# Minibinder mutations against a DUF503 protein from Synergistales

The binder covers the exposed face of several strands of a DUF503 domain-containing protein from Synergistales, together with loops near both ends of the target chain. This surface is largely hydrophobic, with polar groups around its rim. The starting binder is a 64-residue protein with three helices. All structures and binding effects described here are computed, not measured.

Target sequence: MTLSMHDVFWGIMLVHLRIHGASSLKDRRQVVRSLVERLRKRWNVTVADLGPDASWTDVRLALGTLGSSYDSVFSRLEEAESFLRRREEESDFFIVSVQREVDRYDTFPD

Starting binder: MSDEFDKKIKEELETLAKELEEKYKKKNSPLVKKIFKTMIEEEDNPQQQFAALLMVIKIMERKS

This is the structural model for those sequences.
């Protein structure tokens, strides 16, 4: 028997960080690279750097993941957020906002 | 179990990528381009590639 796509759940998390103490674009890239590599490896999530808006000290990341249950997807994103909040206590950035959405996959997006 | 999940995701990935490429091929959204770049970087991870395509959909829904 083949698993149905109705058994697939997705999660997306949008993260807005602000770097403080960074003095260059190189410093921004180093912070971002470190976070992205750890997130991808530790939690097996897709991470996209959406870039800054008005200031290069802004970092906007989009995280995405799939799973076979709502709870597994939700917990994975919670753990990724907890990692970022621990890094906030030890690093050169603040978390400005976090938005999460977890739901069942629809076969055809509109 | 995870092998079956990956196979299903891989099969659906090609269909979804085709539909999104045609729907957004001419679109010059910087956010969409960054997400497609991320998908290319996840070449050997179908779950992450599929999640990236879903991010495109959700980003574009927020713009419409």
């Amino acid at each position: 028997m083949t698993l149905s796509m109705h058994d697939v759940f997705w999660g997306i998390m949008l993260v807005h960080l602000r770097i403080h103490g960074a003095s260059s674009l190189k410093d921004r890239r180093q912070v971002v690279r470190s976070l992205v590599e750890r997130l991808r490896k530790r939690w097996n999530v897709t991470v996209a750097d959406l870039g800054p808006d008005a200031s290069w000290t802004d970092v906007r990341l989009a995280l995405g993941t799939l799973g076979s249950s709502y709870d597994s997807v939700f917990s994975r994103l919670e753990e990724a957020e907890s990692f970022l909040r621990r890094r906030e206590e030890e690093s050169d950035f603040f978390i400005v906002s976090v938005q999460r959405e977890v739901d069942r996959y629809d076969t055809f997006p509109d | 179990m995870s092998d079956e999940f990956d196979k299903k995701i891989k099969e659906e990935l090609e269909t979804l990528a085709k539909e999104l490429e045609e729907k957004y091929k001419k679109k010059n959204s910087p956010l969409v381009k960054k997400i497609f770049k991320t998908m290319i970087e996840e070449e050997d991870n179908p779950q992450q590639q599929f999640a990236a395509l879903l991010m495109v959909i959700k980003i574009m829904e927020r713009k419409s």

Each step mutates the reference, the best design up to that point. Target residues are labelled as such, and all other positions belong to the binder.

## Step 1: I35E + A52S

I35E + A52S is predicted to be harmless, with no gain, and the reference stays. In helix 2, I35 only grazes target A48 and L50, whereas E35 rests against target A48 and D49. In helix 3, the new S52 hydroxyl hydrogen-bonds to target T46. The loss of E42's salt bridge with target R40 may offset these additions.

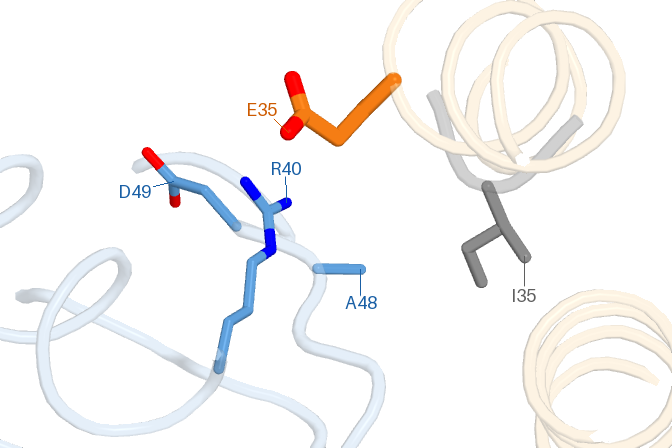
I35E near target R40, A48 and D49, with the old binder laid onto the new pose, the old side chain gray, the new one orange and target residues blue. Throughout, dashed lines are the polar contacts of just the one model drawn; the discussion ignores those that don't recur across predictions.

## Step 2: L16F + E19I + Q48V + F50M

Computed binding goes down with L16F + E19I + Q48V + F50M, and no reliable pose emerges. In the reference, L16 has no steady contact, E19 meets target F108, Q48 hydrogen-bonds to target N44 and V45, and F50 lies against target M5, L66 and Y105. Valine cannot supply glutamine's side-chain hydrogen bonds and methionine lacks the ring, so either may contribute.

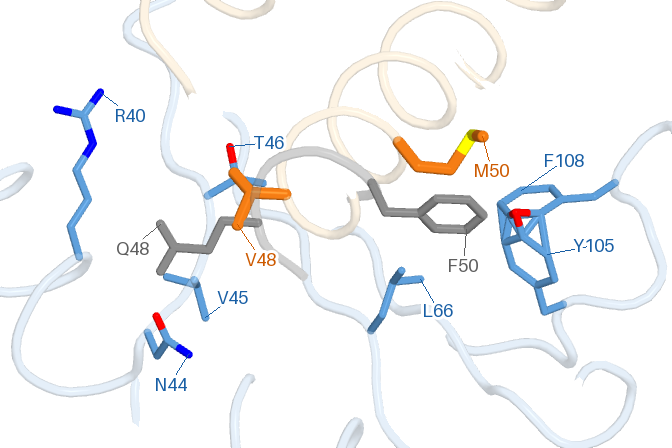
Q48V and F50M with target N44, V45, T46, L66 and Y105.

## Step 3: L16A + F50Y

L16A + F50Y is predicted to be harmful and leaves the pose uncertain. Tyrosine adds a hydroxyl where F50 meets a mostly nonpolar patch, while alanine could loosen the packing of helix 1. The two effects cannot be separated, and neither mutation is kept.

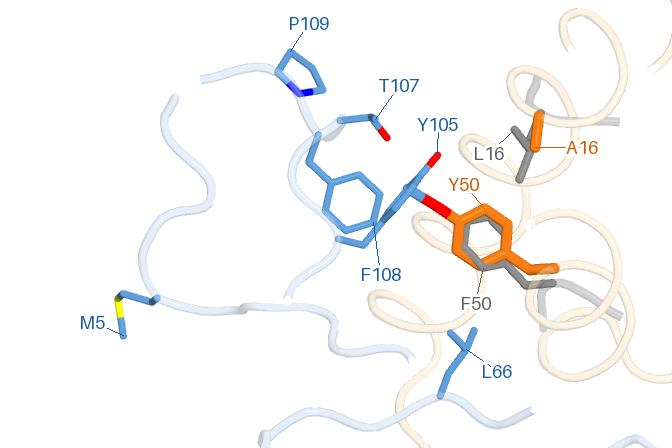
F50Y and L16A with target M5, L66, Y105 and F108.

## Step 4: E19K + L54I + I57Y

With E19K + L54I + I57Y, computed binding goes up, giving a new reference. In helix 3, L54 touches target W10 and Y105, whereas I54 reaches target W10, I12 and F108. Y57 exchanges isoleucine's contact with target P109 for one with target F108, which K19 now only brushes. E12 also gains a hydrogen bond to target Y105. Better nonpolar packing around the target's aromatic rings is a plausible cause.

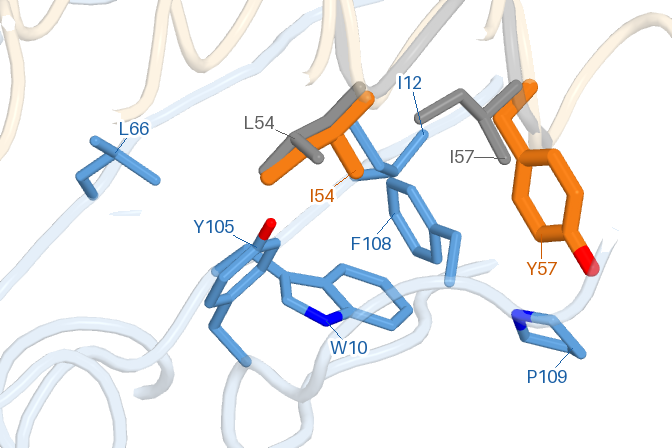
L54I and I57Y with target W10, I12, F108 and P109.

## Step 5: Q48I + A51L + I54M + K58I

Q48I + A51L + I54M + K58I lowers computed binding, with no dependable pose, and is dropped. These helix 3 mutations remove the side chains that hydrogen-bond to target N44 and form a salt bridge with target E101, and reshape the contact with target W10. A51 sits close against target G64 and T65, where leucine may not fit.

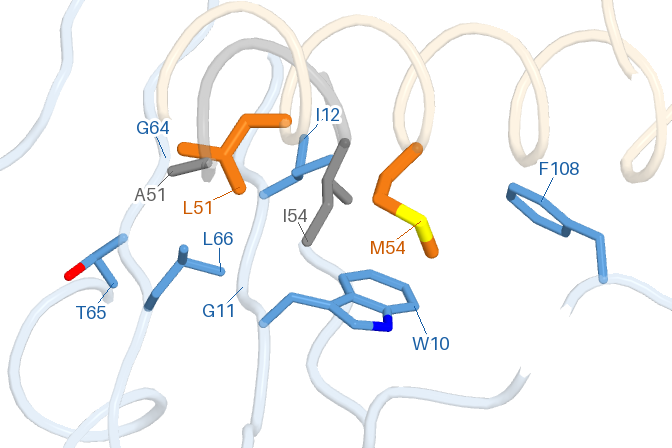
A51L and I54M with target W10, I12, G64 and T65.

## Step 6: F5M + F50K

F5M + F50K is predicted to be very harmful, and the complex cannot be modelled with confidence. F5 in helix 1 covers target L3, V8 and G67, while F50 covers target M5, L66 and Y105. Losing both rings and putting a charge against nonpolar side chains probably disrupts this end of the interface.

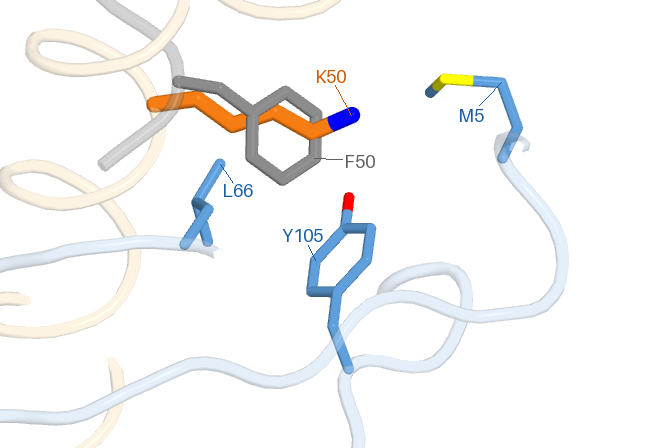
F50K with target M5, L66 and Y105.

## Step 7: M55I + Y57F

Computed binding rises with M55I + Y57F, and both carry forward. M55 contacts target T46, A62 and L63; I55 keeps the last two and reaches target I12, A48 and G64. A branched hydrophobic side chain appears to suit this floor of mostly small residues. F57 stays on target F108 and adds target P109, although neither mutation's share is isolated.

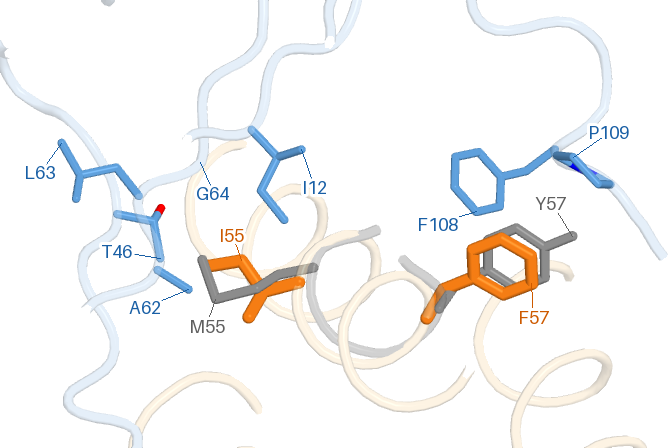
M55I and Y57F with target I12, A62, L63, G64, F108 and P109.

## Step 8: E42P + F57Y

E42P + F57Y is predicted to be helpful and becomes the reference. Loop position 42 has no steady target contact before or after, though proline may stiffen the turn. Y57 keeps target F108 but loses target P109, and K19 gains a hydrogen bond to the backbone of target F108. Both directions of the swap at 57 accompany gains, so no preference for the hydroxyl is established.

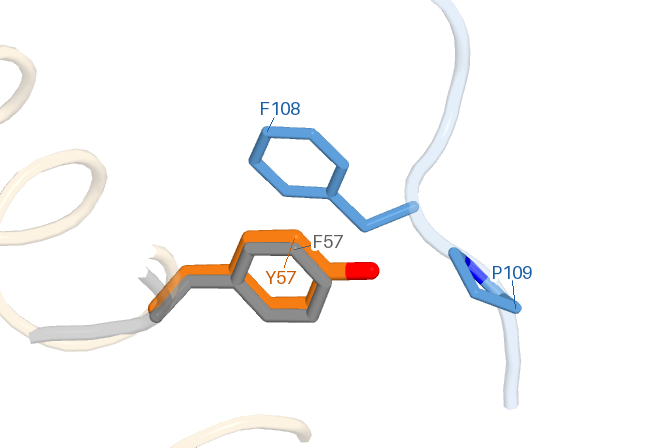
F57Y with target F108 and P109.

## Step 9: I9V + M39L

Computed binding goes down sharply with I9V + M39L, which is discarded. I9 spans target M5, V8 and L66, but the shorter V9 reaches only the last. L39 loses methionine's contacts with target V47 and A48, and Q48 loses hydrogen bonds to target T46 and the target N44 backbone. Weakening helices 1 and 2 together may be what matters.

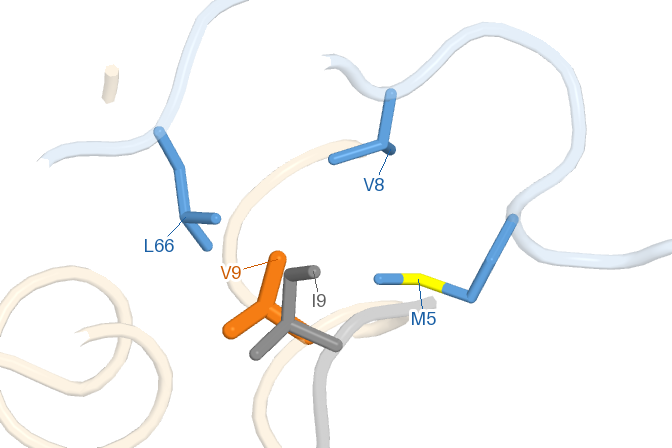
I9V with target M5, V8 and L66.

## Step 10: K8I + K34R + M39L + Q48H

K8I + K34R + M39L + Q48H raises computed binding, and all four enter the reference. I8 adds target S4 to lysine's contacts with target L3 and M5, offering this loop a nonpolar partner. R34 hydrogen-bonds to the backbone of target D49, a residue K34 scarcely reaches. H48 preserves glutamine's bonds to target N44 and its backbone bond to target T46. L39 loses target V47 but retains target A48, so M39L is not harmful in every setting.

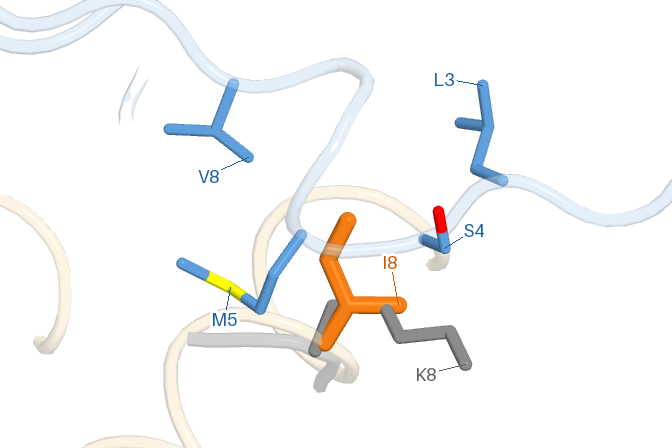
K8I with target L3, S4, M5 and V8.

## Step 11: R34W + H48D + F50Y

R34W + H48D + F50Y is predicted to be strongly harmful, with no trustworthy pose. Tryptophan is unlikely to reproduce arginine's bond to target D49, and aspartate cannot donate hydrogen bonds as histidine can near target N44. F50Y again appears in a weaker design, though still not alone.

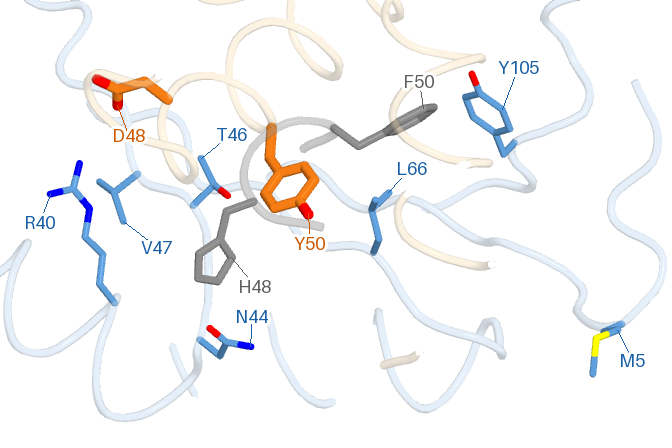
F50Y and H48D with target N44, T46, L66 and Y105.

## Step 12: K19R + I55K + Y57W

Computed binding falls steeply with K19R + I55K + Y57W, and the pose is unresolved. K19 only skims target P109 and D110, and Y57 lies on target F108. I55 sits centrally on target I12, A48, A62, L63 and G64, so burying lysine there is the likeliest problem, although tryptophan's bulk may add to it.

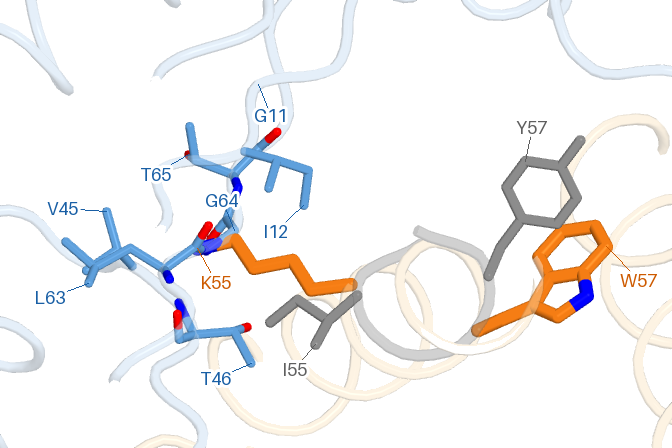
I55K and Y57W, with the variant laid onto the earlier pose, alongside target I12, T46, L63 and G64.

## Step 13: M1S + S29T + R62A

M1S + S29T + R62A leaves computed binding essentially unchanged and is not adopted. S1 just reaches target L3, where methionine has no steady contact, and loop position 29 remains unengaged. A62 gives up arginine's packing on target L14 and hydrogen bond to target Q99, suggesting that these rim contacts are dispensable.

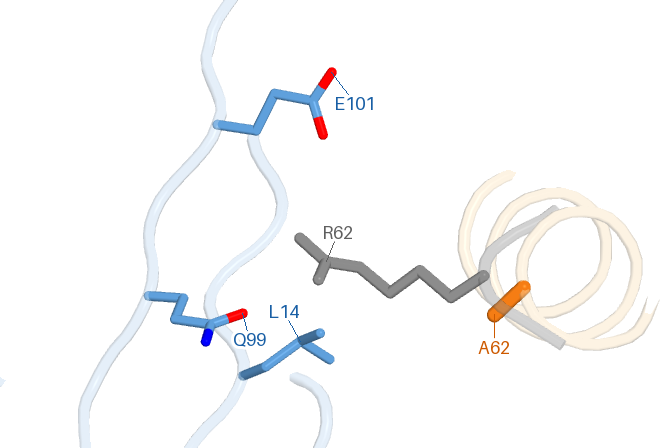
R62A with target L14, Q99 and E101.

## Step 14: E4H + F5E + E12D + Y57R

E4H + F5E + E12D + Y57R is predicted to be severely harmful. The three helix 1 positions lose all steady contacts: E4 with target L3, F5 with target V8, L66, G67 and S68, and E12 with target M5 and Y105. R57 leaves target F108 and only grazes target W10 and Y105. Replacing two interface rings with charges probably contributes heavily.

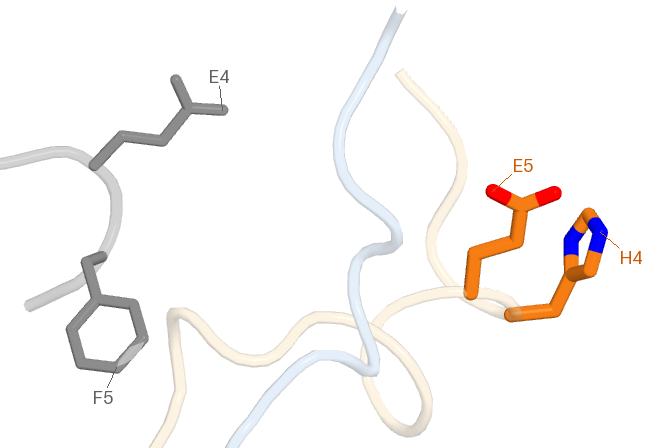
F5E and E4H, with the old binder laid onto the new pose and no target residue close enough to draw.

## Step 15: M1S + L20V

With M1S + L20V, computed binding goes up, and the pair joins the reference. S1 again only brushes target L3, and helix 1 position 20 has no steady target contact as either residue. The contacts do not explain the gain. Since M1S brings none in step 13, an internal effect of V20 is possible but unproven.

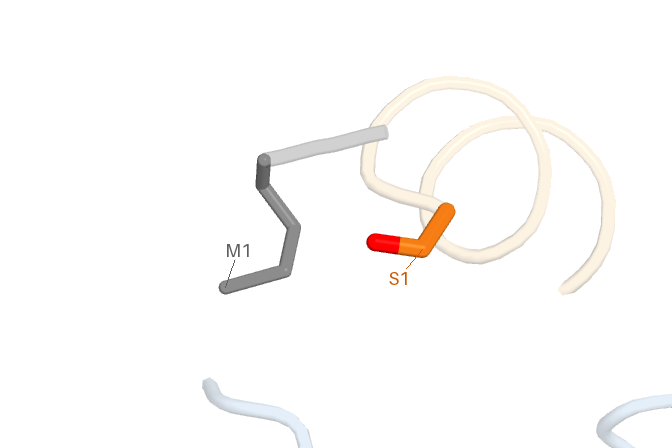
M1S, with the old binder laid onto the new pose and no target residue near enough to show.

## Step 16: F50L + M60L + E61K

F50L + M60L + E61K is predicted to be harmful and is set aside. L50 still touches target L66 and Y105, but may fill the space less well than phenylalanine. Position 60 stays unengaged. K61 bonds to the backbone of target D110, whereas E61 only skims target P109. Meanwhile, K19 loses its salt bridge with target D110 and H48 its backbone bond to target T46.

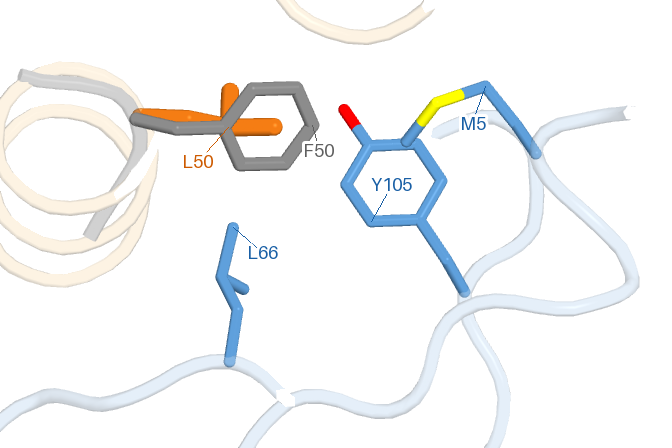
F50L with target M5, L66 and Y105.

## Step 17: F5N + R62L

Computed binding drops markedly with F5N + R62L. The small, polar N5 abandons target V8, L66, G67 and S68 and touches only target L3. L62 loses the bond to target Q99 and hardly meets target L14. Because R62 appears dispensable in step 13, the missing F5 ring is the more probable cause.

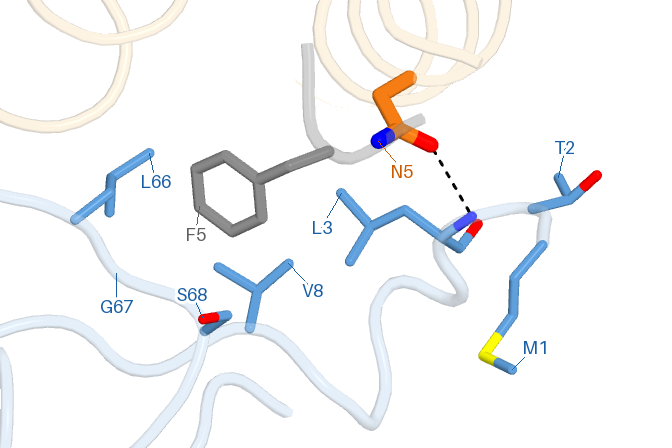
F5N with target L3, V8, L66, G67 and S68.

## Step 18: L39Q + I54E

L39Q + I54E is predicted to be highly harmful and yields no convincing pose. L39 rests on target A48, and I54 nestles among target W10, I12, Y105 and F108. Both mutations put polar groups on nonpolar surfaces, and a buried glutamate would be especially costly.

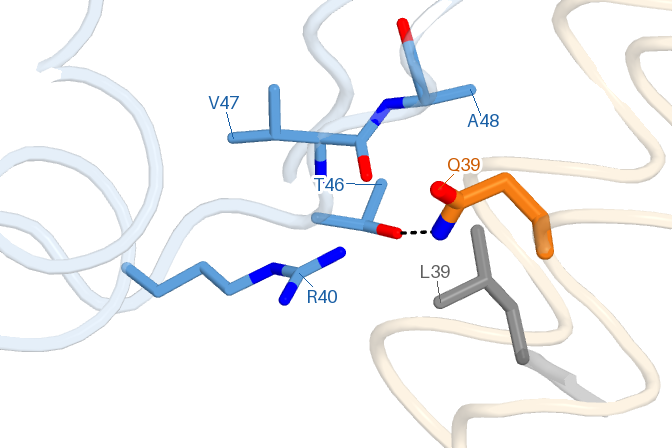
L39Q with target T46, V47 and A48.

## Step 19: I9V + R34K

I9V + R34K is predicted to be harmless but no improvement, so the reference stands. V9 loses target V8 and keeps target L66, while K34 preserves arginine's bond to the backbone of target D49. The large loss in step 9 therefore seems to depend on the combination or its background.

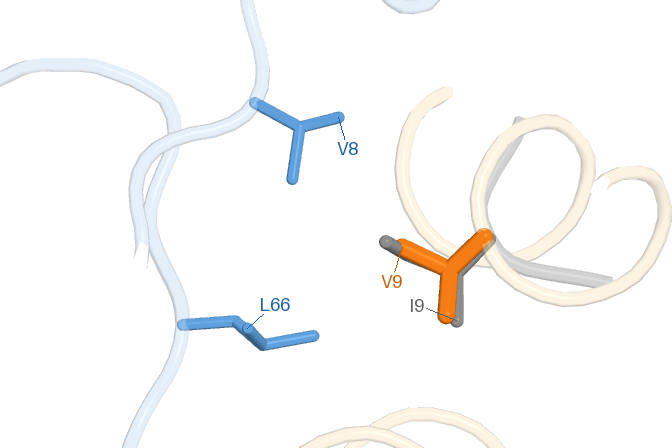
I9V with target V8 and L66.

## The final design

The best design comes from step 15. Its predicted binding is far better than that of the starting binder, and its interface is modelled with confidence. It carries M1S + K8I + E19K + L20V + K34R + M39L + E42P + Q48H + L54I + M55I + I57Y.

Final binder: SSDEFDKIIKEELETLAKKVEEKYKKKNSPLVKRIFKTLIEPEDNPQHQFAALIIVYKIMERKS

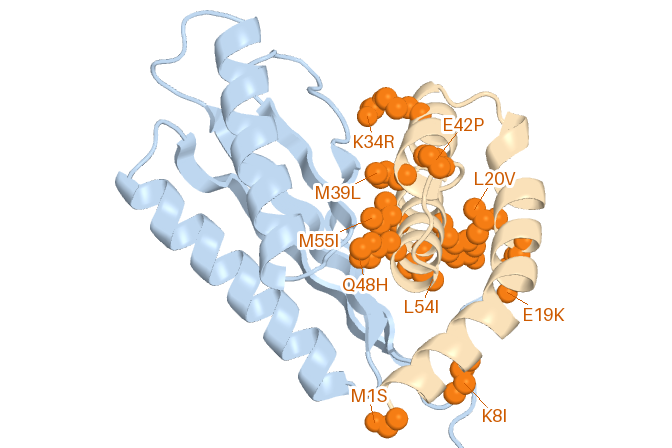
The whole final complex, with the target pale blue, the binder pale orange and side chains that differ from the start as orange spheres.

## What the target wants from a binder

The predictions favor a hydrophobic center on helix 3: isoleucine at 54 against target W10, I12, Y105 and F108, isoleucine at 55 over target A62 to G64, and probably a small residue at 51. Phenylalanines at 5 and 50 flank target L66, and every design replacing either fares worse, though always with other mutations present. Position 57 suits tyrosine or phenylalanine against target F108, while aliphatic residues at 8, 9 and 39 extend the nonpolar contact.

At the rim, the models favor hydrogen-bonding side chains: histidine or glutamine at 48 for target N44, and arginine or lysine at 34 for the backbone of target D49. The final design also pairs E12 with target Y105, K19 with target D110 and K58 with target E101, while R62 appears optional. The predictions argue against charges at 5, 50, 54 and 55, and against stripping hydrogen-bond donors from 48.